The surface covered on anti-sigma F factor antagonist combined a largely hydrophobic helical face, edged with basic residues, and neighboring loops bearing acidic and aromatic side chains. The binder was an antibody Fv.

Target: MKFIFDKQGDTLIVHMQGELDHHSSVSFRNALEGMINKTNAKKLLLDFKGVPFMDSSGVGVIIGRYKSISQRGGQVWVTNLSPQVKKVMEVSGLFNIIKVRK

Starting design: VH: QVQLVQSGAEVKKPGASVKVSCKASGYTNDEYAINWVRQAPGQGLEWMGWIFPIGGSTNYAQKVQGRVTMTADTSTSTAYMDLRSLRSDDTAVYYCARPVELPDGGGTAVWGQGTTVTVSS VL: DIVMTQTPLSLSVTPGQPASISCKSSQSVLTKLGNNRLYWYLQKPGQPPQLLIYKASNRFSGVPDRFSGSGSGTDFTLKISRVEAEDVGIYYCMQGYSASDTFGQGTKVEIK

Folding the sequences together gives this model.
């Protein structure tokens, strides 16, 4: 699992490559939390262009970052979802708390 | 070390409800789903659903959809599974389980001790 | 739902001899990045299940090297190179590809 961070104003953009699962979830959580705290970002945009698969561990990390950002009055978006990732997000109820961007 | 400790055995009549608890202890991360899996006597494992303790979102197996409610209380690190309109074929050992985060990966690897629920008339 | 079918449903093995269990899924559990979302569990008598193999072929921490998993897509095999008394129990395959996990029927392994 690889991450490229890009900051535009108060938005932290995260370009991800790999699968979000039990194996990658620790590094994913740590990288996101570290950069959110460092940049004091209020907006998080997760780019799934390079992520064809996600399981429940990936959902958990996203929920945790939503809670972290929400406590600062911020928001979380996702973009470039594969059909499999979109389905997992739908079933898990993630779209009730995060938004999709084109 | 994470441990999952479940509530004690229950004996119920058909038509009643049962609520099984699952308390996490040790170092825990409540950002991951708690799965519920049951096993009828002499039968295989049957996945019932999962709940994310943060946010409370759930996904239920089709066979129990409409009769099950899963909840969680993050302040006590406890998940609950409530099964209603009990039938004799709901007699089973009910397990809670969660994934483990290790450098070498893994799946659902931490399991509670199980809760025996007996439904008899 | 993805249906998982195990064969055989029961094995009786002489100690020290090999055992082999097949698991077939109704749909491919192989991701586009080449990961098989297939897991093996052992349930020893009176115990909750324990994880043996994840992603078809990776031994979970502490699992002896006499256990090995193989296969891809829809066809998977768990092998025990030399069955020991502590290996008695019911073996389950499980798919983690869909949002709803599903288990095989189980394979009971006994010692002759």
């Amino acid at each position: 699992m690889k991450f490229i961070f890009d900051k535009q104003g108060d938005t932290l953009i995260v370009h991800m490559q790999g699968e979000l699962d039990h194996h990658s979830s620790v590094s994913f959580r740590n990288a996101l939390e570290g950069m959110i705290n460092k940049t004091n970002a209020k907006k998080l945009l997760l780019d799934f262009k390079g992520v064809p698969f996600m399981d429940s561990s990936g959902v958990g990390v996203i929920i945790g970052r939503y809670k972290s950002i929400s406590q600062r009055g911020g928001q979380v978006w996702v973009t470039n979802l594969s059909p499999q990732v979109k389905k997992v997000m739908e079933v898990s109820g993630l779209f009730n708390i995060i938004k999709v961007r084109k | 070390q994470v441990q999952l400790v479940q509530s004690g055995a229950e004996v119920k009549k058909p038509g009643a409800s049962v609520k099984v608890s699952c308390k996490a202890s040790g170092y825990t991360n409540d950002e991951y789903a708690i799965n519920w899996v049951r096993q009828a006597p002499g039968q295989g494992l049957e996945w019932m659903g999962w709940i994310f303790p943060i946010g409370g979102s759930t996904n239920y197996a089709q066979k129990v959809q409409g009769r099950v409610t899963m909840t969680a209380d993050t302040s006590t690190s406890t998940a609950y599974m409530d099964l209603r309109s009990l039938r004799s074929d709901d007699t089973a050992v009910y397990y809670c389980a969660r994934p483990v985060e290790l450098p070498d990966g893994g799946g659902t690897a931490v399991w509670g001790q199980g809760t025996t629920v007996t439904v008899s008339s | 739902d993805i249906v998982m079918t195990q064969t055989p449903l029961s094995l009786s093995v002489t100690p020290g001899q090999p055992a082999s269990i097949s698991c077939k899924s109704s749909q491919s559990v192989l991701t586009k990045l080449g990961n098989n979302r297939l897991y093996w569990y052992l349930q020893k008598p009176g115990q909750p299940p324990q994880l043996l193999i994840y992603k078809a072929s990776n031994r979970f921490s502490g699992v002896p090297d006499r256990f090995s998993g193989s296969g891809s897509g829809t066809d998977f095999t768990l092998k025990i190179s030399r069955v020991e008394a502590e290996d008695v129990g019911i073996y389950y395959c499980m798919q983690g590809y869909s949002a709803s996990d599903t288990f095989g029927q189980g394979t009971k392994v006994e010692i002759k």

All structures and outcomes here were computed, with no assay behind any verdict. Numbering runs sequentially along each chain. Binder residues are labelled heavy or light, and unlabelled residues belong to the target. Each design was made from, and compared with, the best so far, called the reference.

The first design combined heavy Ser57→Ile, heavy Leu102→Asp, heavy Gly106→Tyr and light Lys32→Ser. The old serine hydrogen-bonded to the Ser92 backbone, the leucine had no stable contact, the glycine grazed His22, and the lysine rested on Pro52. With these changes in place, the binder was predicted to bind worse. Heavy Ile57 traded the hydrogen bond for packing against Ile63, while light Ser32 scarcely reached Pro52. Either loss may have contributed.

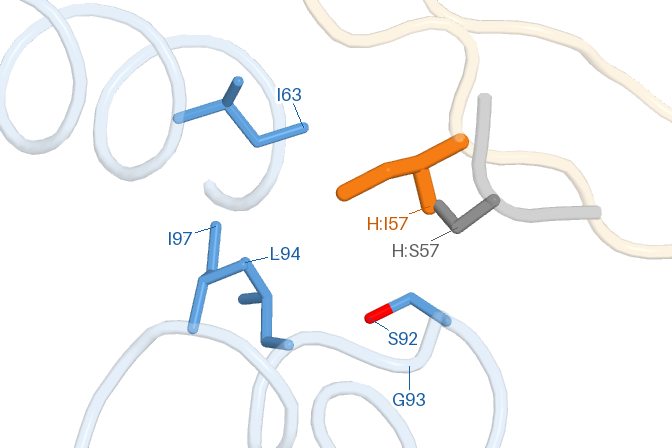
Heavy Ser57→Ile, with the old side chain gray, the new one orange, and target Ile63, Ser92, Gly93, Leu94 and Ile97 blue. These views use one predicted model apiece and draw its polar contacts as dashes; a bond that most other predictions lack is treated as absent in the text.

Light Lys32→Met changed only the lysine lying against Pro52. Placed in the reference, it shifted predicted binding very unfavorably, and the complex could not be modelled reliably. Methionine is similarly long but neutral, so the charge may have mattered near the acidic loop, although the Pro52 contact did not explain this.

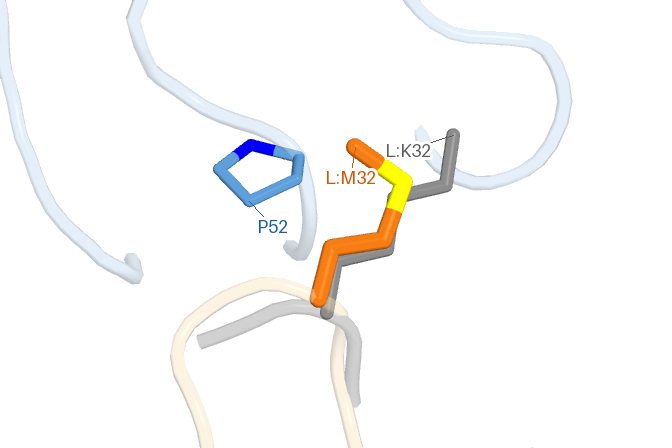
Light Lys32→Met beside target Pro52.

Heavy Glu31→Gln, heavy Glu101→Asp, light Arg37→Phe and light Lys55→Thr all altered salt-bridging residues. Both glutamates paired with Arg29, the former also with Arg65; the arginine paired with Glu19 and Asp21, and the lysine with Asp21. In predicted binding, this was a large step backward. No dependable pose emerged, plausibly because several charges complementary to the target vanished together.

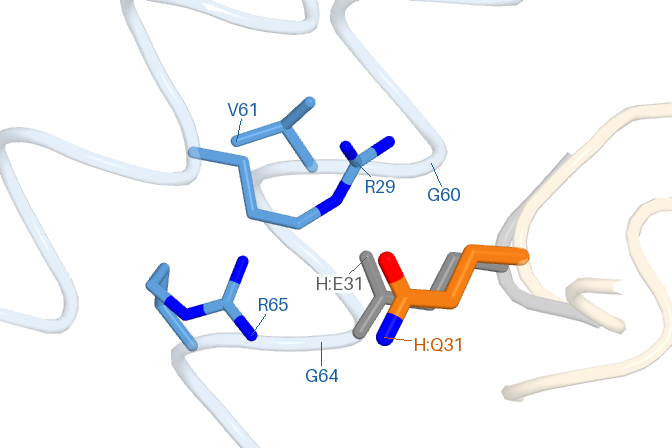
Heavy Glu31→Gln, laid onto the reference pose, with target Arg29, Gly60, Gly64 and Arg65.

Heavy Asn29→Tyr came with heavy Phe52→Tyr. The asparagine brushed Arg29, and the phenylalanine lay against Ser56, Val59, Gly60 and Ile63. The prediction read as a large loss of affinity, with the binder's placement uncertain. Burying a hydroxyl against that helix could have been costly, as could the added bulk at heavy 29.

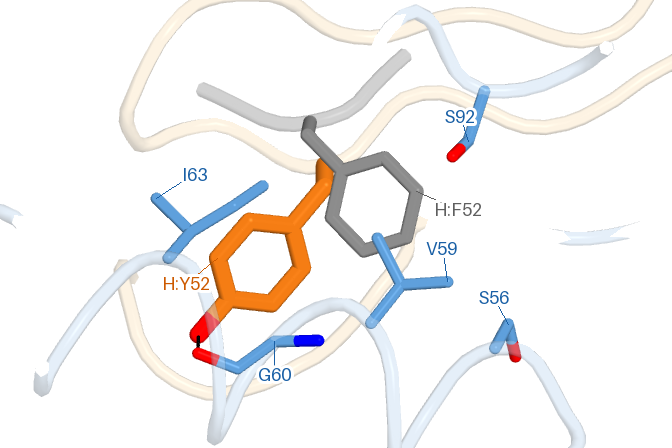
Heavy Phe52→Tyr with target Ser56, Val59, Gly60 and Ile63.

Heavy Val100→Thr and heavy Gly106→Tyr replaced two CDR-H3 residues that only skimmed His22. With both in place, the binder was expected to bind worse. The tyrosine met Asp21 and His23, but the threonine held no steady contact and heavy Glu101 left Val26. The loop may have gained one foothold at the expense of another.

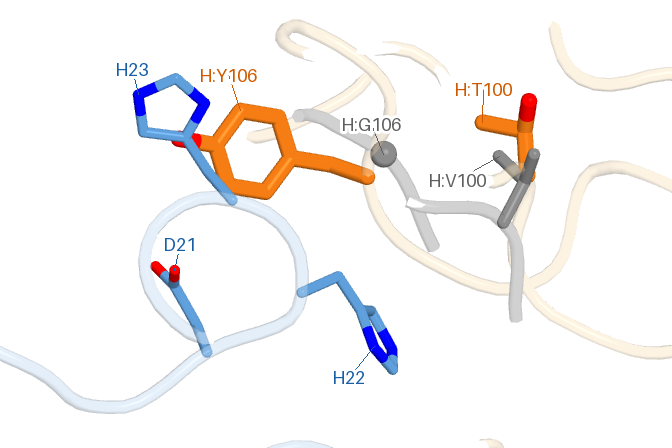
Heavy Gly106→Tyr and heavy Val100→Thr with target Asp21, His22 and His23.

Another design combined heavy Glu31→Thr, heavy Pro99→Asn, light Leu33→Asn and light Gly96→Leu. The glutamate bridged Arg29 and Arg65, the proline touched His22, the leucine covered Gly18, Glu19 and Pro52, and the glycine grazed Phe53. Together the changes shifted computed binding sharply for the worse, leaving no trustworthy structure. Lost charge pairing, lost packing and crowding were all possible causes.

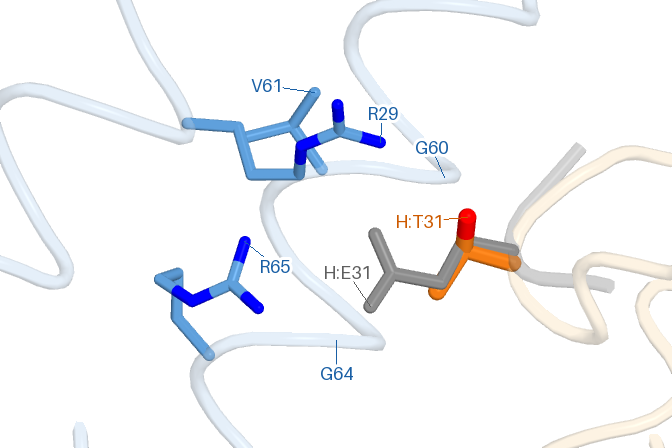
Heavy Glu31→Thr with target Arg29, Gly60, Gly64 and Arg65.

Heavy Tyr32→Glu was joined by heavy Gly106→Leu, heavy Thr108→Phe and light Lys55→Asn. The tyrosine hydrogen-bonded to Ser25 and Arg29, the glycine and threonine brushed His22, and the lysine paired with Asp21. For predicted binding, the set fell far behind the reference. The pose was unresolved, so blaming the missing ring or salt bridge remained conjecture.

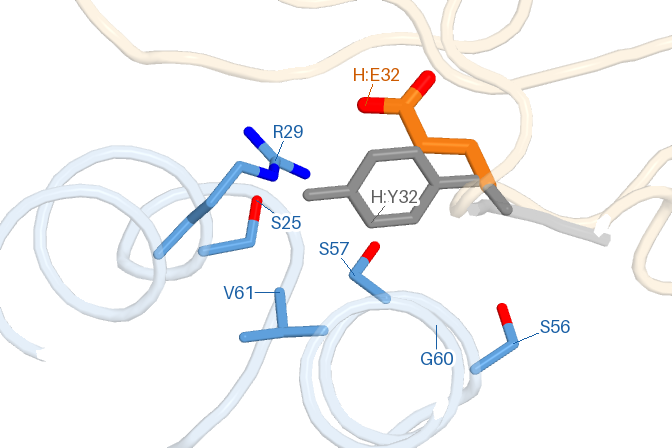
Heavy Tyr32→Glu with target Ser25, Arg29 and Ser57.

Heavy Ser57→Leu, made alone, replaced the CDR-H2 serine bonded to the Ser92 backbone. This change greatly increased predicted affinity, and the design became the reference. The leucine settled against Ile63, Gly93 and Leu94. Elsewhere, light Tyr97 gained packing and a backbone hydrogen bond with Gln84, while heavy Glu101 lost its bridge to Arg29. Covering the hydrophobic patch probably outweighed the serine's bond. The earlier isoleucine design had also gained the Gln84 contacts, but its isoleucine reached only Ile63.

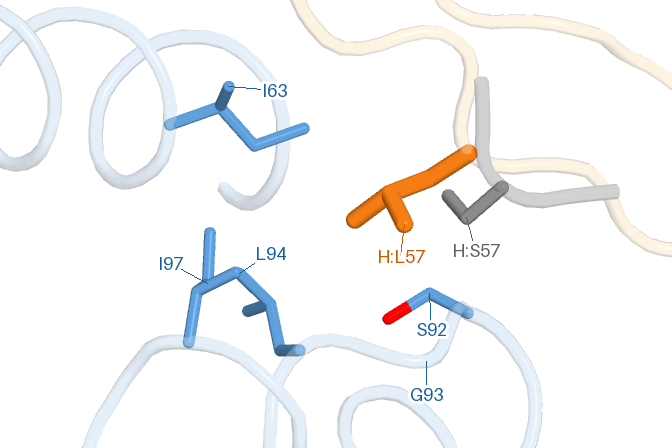
Heavy Ser57→Leu with target Ile63, Ser92, Gly93, Leu94 and Ile97.

Heavy Leu57→Val and light Leu33→Ile replaced that leucine and the one covering Gly18, Glu19 and Pro52. The computed verdict was a large loss of affinity, without a reliable pose. Both replacements stayed hydrophobic but branched nearer the backbone, suggesting that shape mattered at one or both sites.

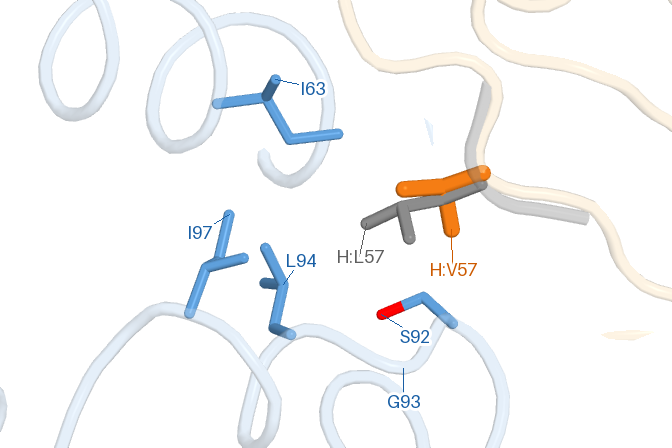
Heavy Leu57→Val with target Ile63, Gly93, Leu94 and Ile97.

Next came heavy Pro99→Glu, heavy Asp104→Asn, light Leu33→Asn and light Arg37→Tyr. The proline rested on His22, the aspartate grazed His23, the leucine spanned Gly18, Glu19 and Pro52, and the arginine bridged Glu19 and Asp21. So changed, the binder was predicted to bind far worse. Heavy Glu99 added hydrogen bonds to His22 and Ser56, but light Asn33 kept only Glu19, and light Tyr37 offered the two acids hydrogen bonds instead of salt bridges. Neutral bonds perhaps could not repay the lost charge and packing.

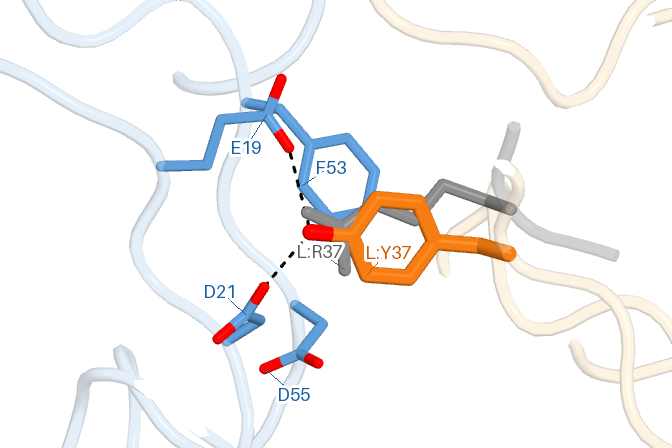
Light Arg37→Tyr with target Glu19, Asp21, Phe53 and Asp55.

Heavy Asn29→Tyr, heavy Ile54→Gln, heavy Leu102→Ser and light Arg37→Trp were made together. The asparagine and leucine lightly touched Arg29 and His23 respectively, the isoleucine lay against Ile63 and Lys67, and the arginine held the acidic pair. Placed in the reference, they shifted predicted binding strongly downward. No credible pose resulted, possibly because hydrophobic packing and charge pairing suffered at once.

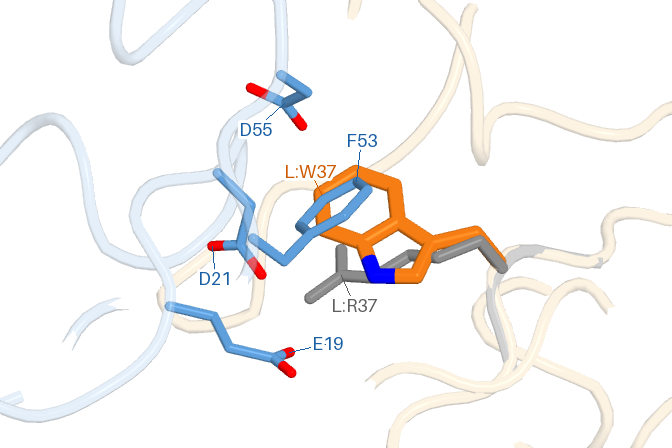
Light Arg37→Trp, laid onto the reference pose, with target Glu19, Asp21, Phe53 and Asp55.

Heavy Leu57→Thr, heavy Thr58→Val and heavy Gly105→Asn accompanied light Arg37→Tyr. The leucine covered the Ile63 patch, the threonine skimmed Val91 and Ser92, the glycine brushed His23, and the arginine bridged the acids. In modelled binding, this was a long step backward. Heavy Asn105 reached His22, but heavy Thr57 hardly met its patch, and light Tyr37 again substituted hydrogen bonds for salt bridges. Those two losses were the likeliest causes.

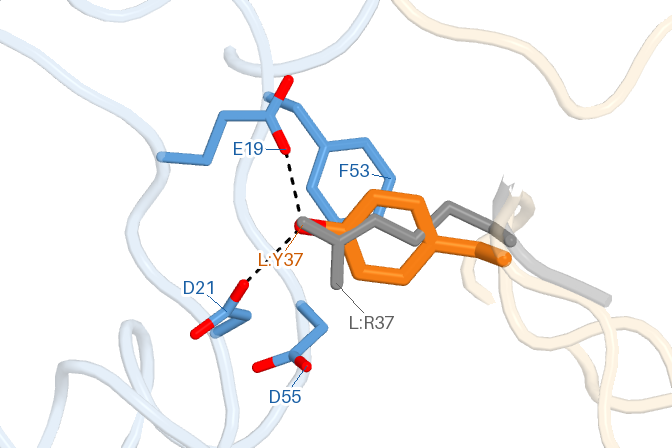
Light Arg37→Tyr beside target Glu19, Asp21, Phe53 and Asp55.

Heavy Leu102→Asn and heavy Thr108→Met changed a leucine that grazed His23 and a threonine with no stable contact. The pair increased predicted affinity and was carried into the reference. Heavy Asn102 and heavy Val100 made backbone hydrogen bonds with His22, heavy Tyr32 exchanged its Ser25 bond for His22 packing, and heavy Glu101 regained Arg29. Light Arg37 lost its Glu19 bridge and Asp21 packing. Since the methionine also made no steady contact, the benefit may have come from a resettled CDR-H3.

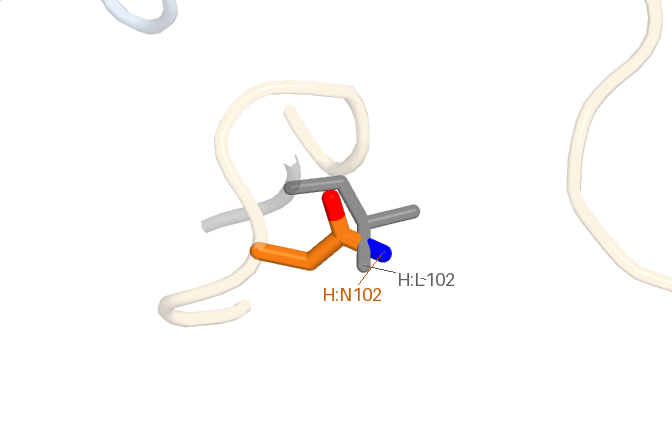
Heavy Leu102→Asn, with no target residue near enough to be drawn.

Heavy Phe52→Leu and heavy Asn59→Ile were combined with heavy Val100→Thr and heavy Gly106→Tyr. The phenylalanine covered Ser56, Val59, Gly60 and Ile63, the asparagine touched Val91, the valine had a backbone bond with His22, and the glycine skimmed that histidine. The prediction read as a gain in affinity, making this the reference. Heavy Leu52 kept Val59 and Gly60, heavy Ile59 covered Val91 and Ser92, and heavy Leu57 now reached Ile97. Heavy Thr100 retained the backbone bond, while heavy Tyr106 hydrogen-bonded to Asp21 and lay against His22 and His23. The same two CDR-H3 changes had fared worse earlier, so either their setting mattered or the CDR-H2 changes outweighed their cost.

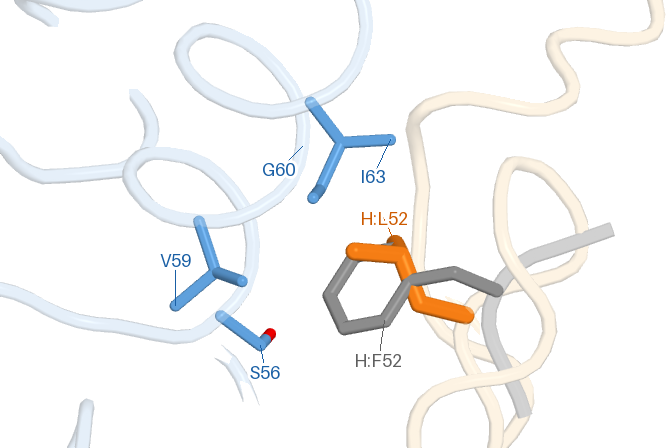
Heavy Phe52→Leu with target Ser56, Val59, Gly60 and Ile63.

Heavy Asn29→Ser, heavy Leu52→Phe, heavy Tyr106→Arg and light Tyr97→Phe followed. The asparagine brushed Arg29, the leucine touched Val59 and Gly60, the heavy tyrosine covered Asp21 through His23, and the light tyrosine held Phe53 and Gln84. With these in place, the binder was predicted to bind much worse. Heavy Phe52 recovered its broader contacts, but heavy Leu57 lost Ile97. Heavy Arg106 bridged Asp21 yet left His23, and light Phe97 lost Gln84. The new salt bridge apparently did not offset these scattered losses.

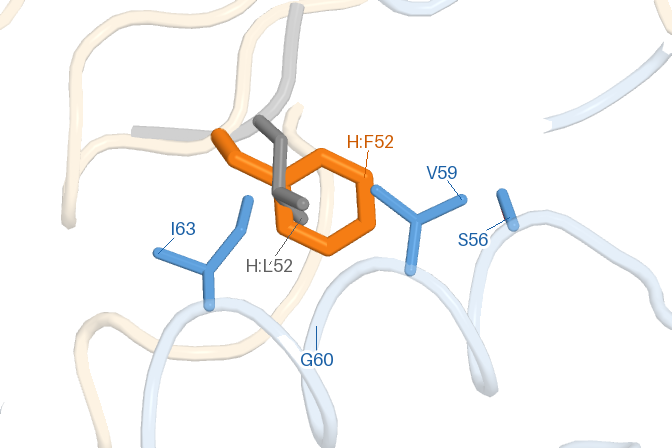
Heavy Leu52→Phe with target Ser56, Val59, Gly60 and Ile63.

Heavy Ile54→Asp and light Tyr97→Leu replaced the isoleucine against Ile63 and Lys67 and the tyrosine against Phe53 and Gln84. They shifted predicted binding unfavorably. The aspartate formed a salt bridge with Lys67 but gave up Ile63; the leucine kept Phe53 and the backbone bond with Gln84, but no longer packed against the latter. Again, packing seemed worth more than an added charge pair.

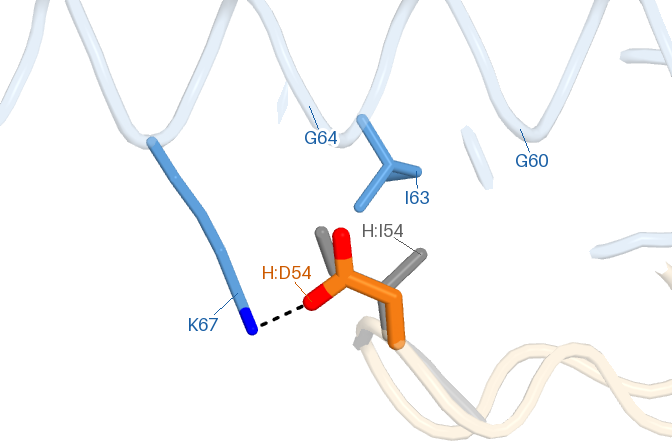
Heavy Ile54→Asp with target Gly60, Ile63, Gly64 and Lys67.

The best design overall carried the heavy-chain changes Phe52→Leu, Ser57→Leu, Asn59→Ile, Val100→Thr, Leu102→Asn, Gly106→Tyr and Thr108→Met, with the light chain unchanged. Its interface was confidently modelled, and it was predicted to bind far better than the start.

Final design: VH: QVQLVQSGAEVKKPGASVKVSCKASGYTNDEYAINWVRQAPGQGLEWMGWILPIGGLTIYAQKVQGRVTMTADTSTSTAYMDLRSLRSDDTAVYYCARPTENPDGYGMAVWGQGTTVTVSS VL: DIVMTQTPLSLSVTPGQPASISCKSSQSVLTKLGNNRLYWYLQKPGQPPQLLIYKASNRFSGVPDRFSGSGSGTDFTLKISRVEAEDVGIYYCMQGYSASDTFGQGTKVEIK

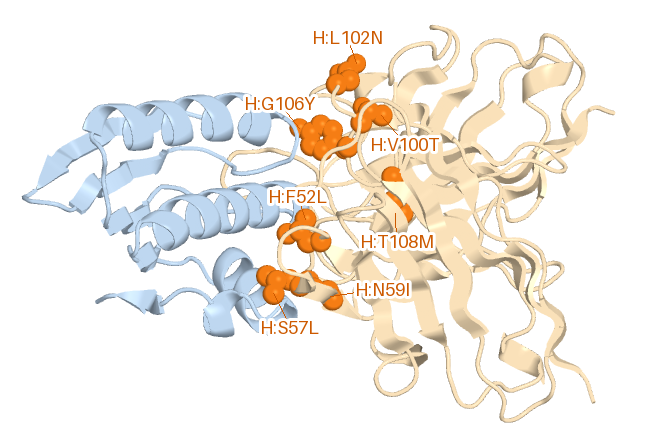
The whole final complex, with the target pale blue, the binder pale orange, and side chains differing from the start as orange spheres.

Against this target, the predictions favored hydrophobic CDR-H2 side chains over the helical face. The clearest case was leucine at heavy 57, reaching Ile63, Gly93 and Leu94. Leucine at heavy 52 and isoleucines at heavy 54 and 59 had support only from combined changes. The favored design also surrounded His22 with CDR-H3 backbone hydrogen bonds, placed tyrosines at heavy 106 and light 97, and kept light Leu33 against the target's loops. At the charged edges, it set an acid at heavy 31 against Arg29 and Arg65, and arginine at light 37 against Glu19 and Asp21.

The predictions argued for keeping light Lys32, where methionine alone was very costly. With less certainty about individual blame, they disfavored neutralizing heavy 31 or light 37, placing β-branched residues at heavy 57, and surrendering packing for an extra polar contact.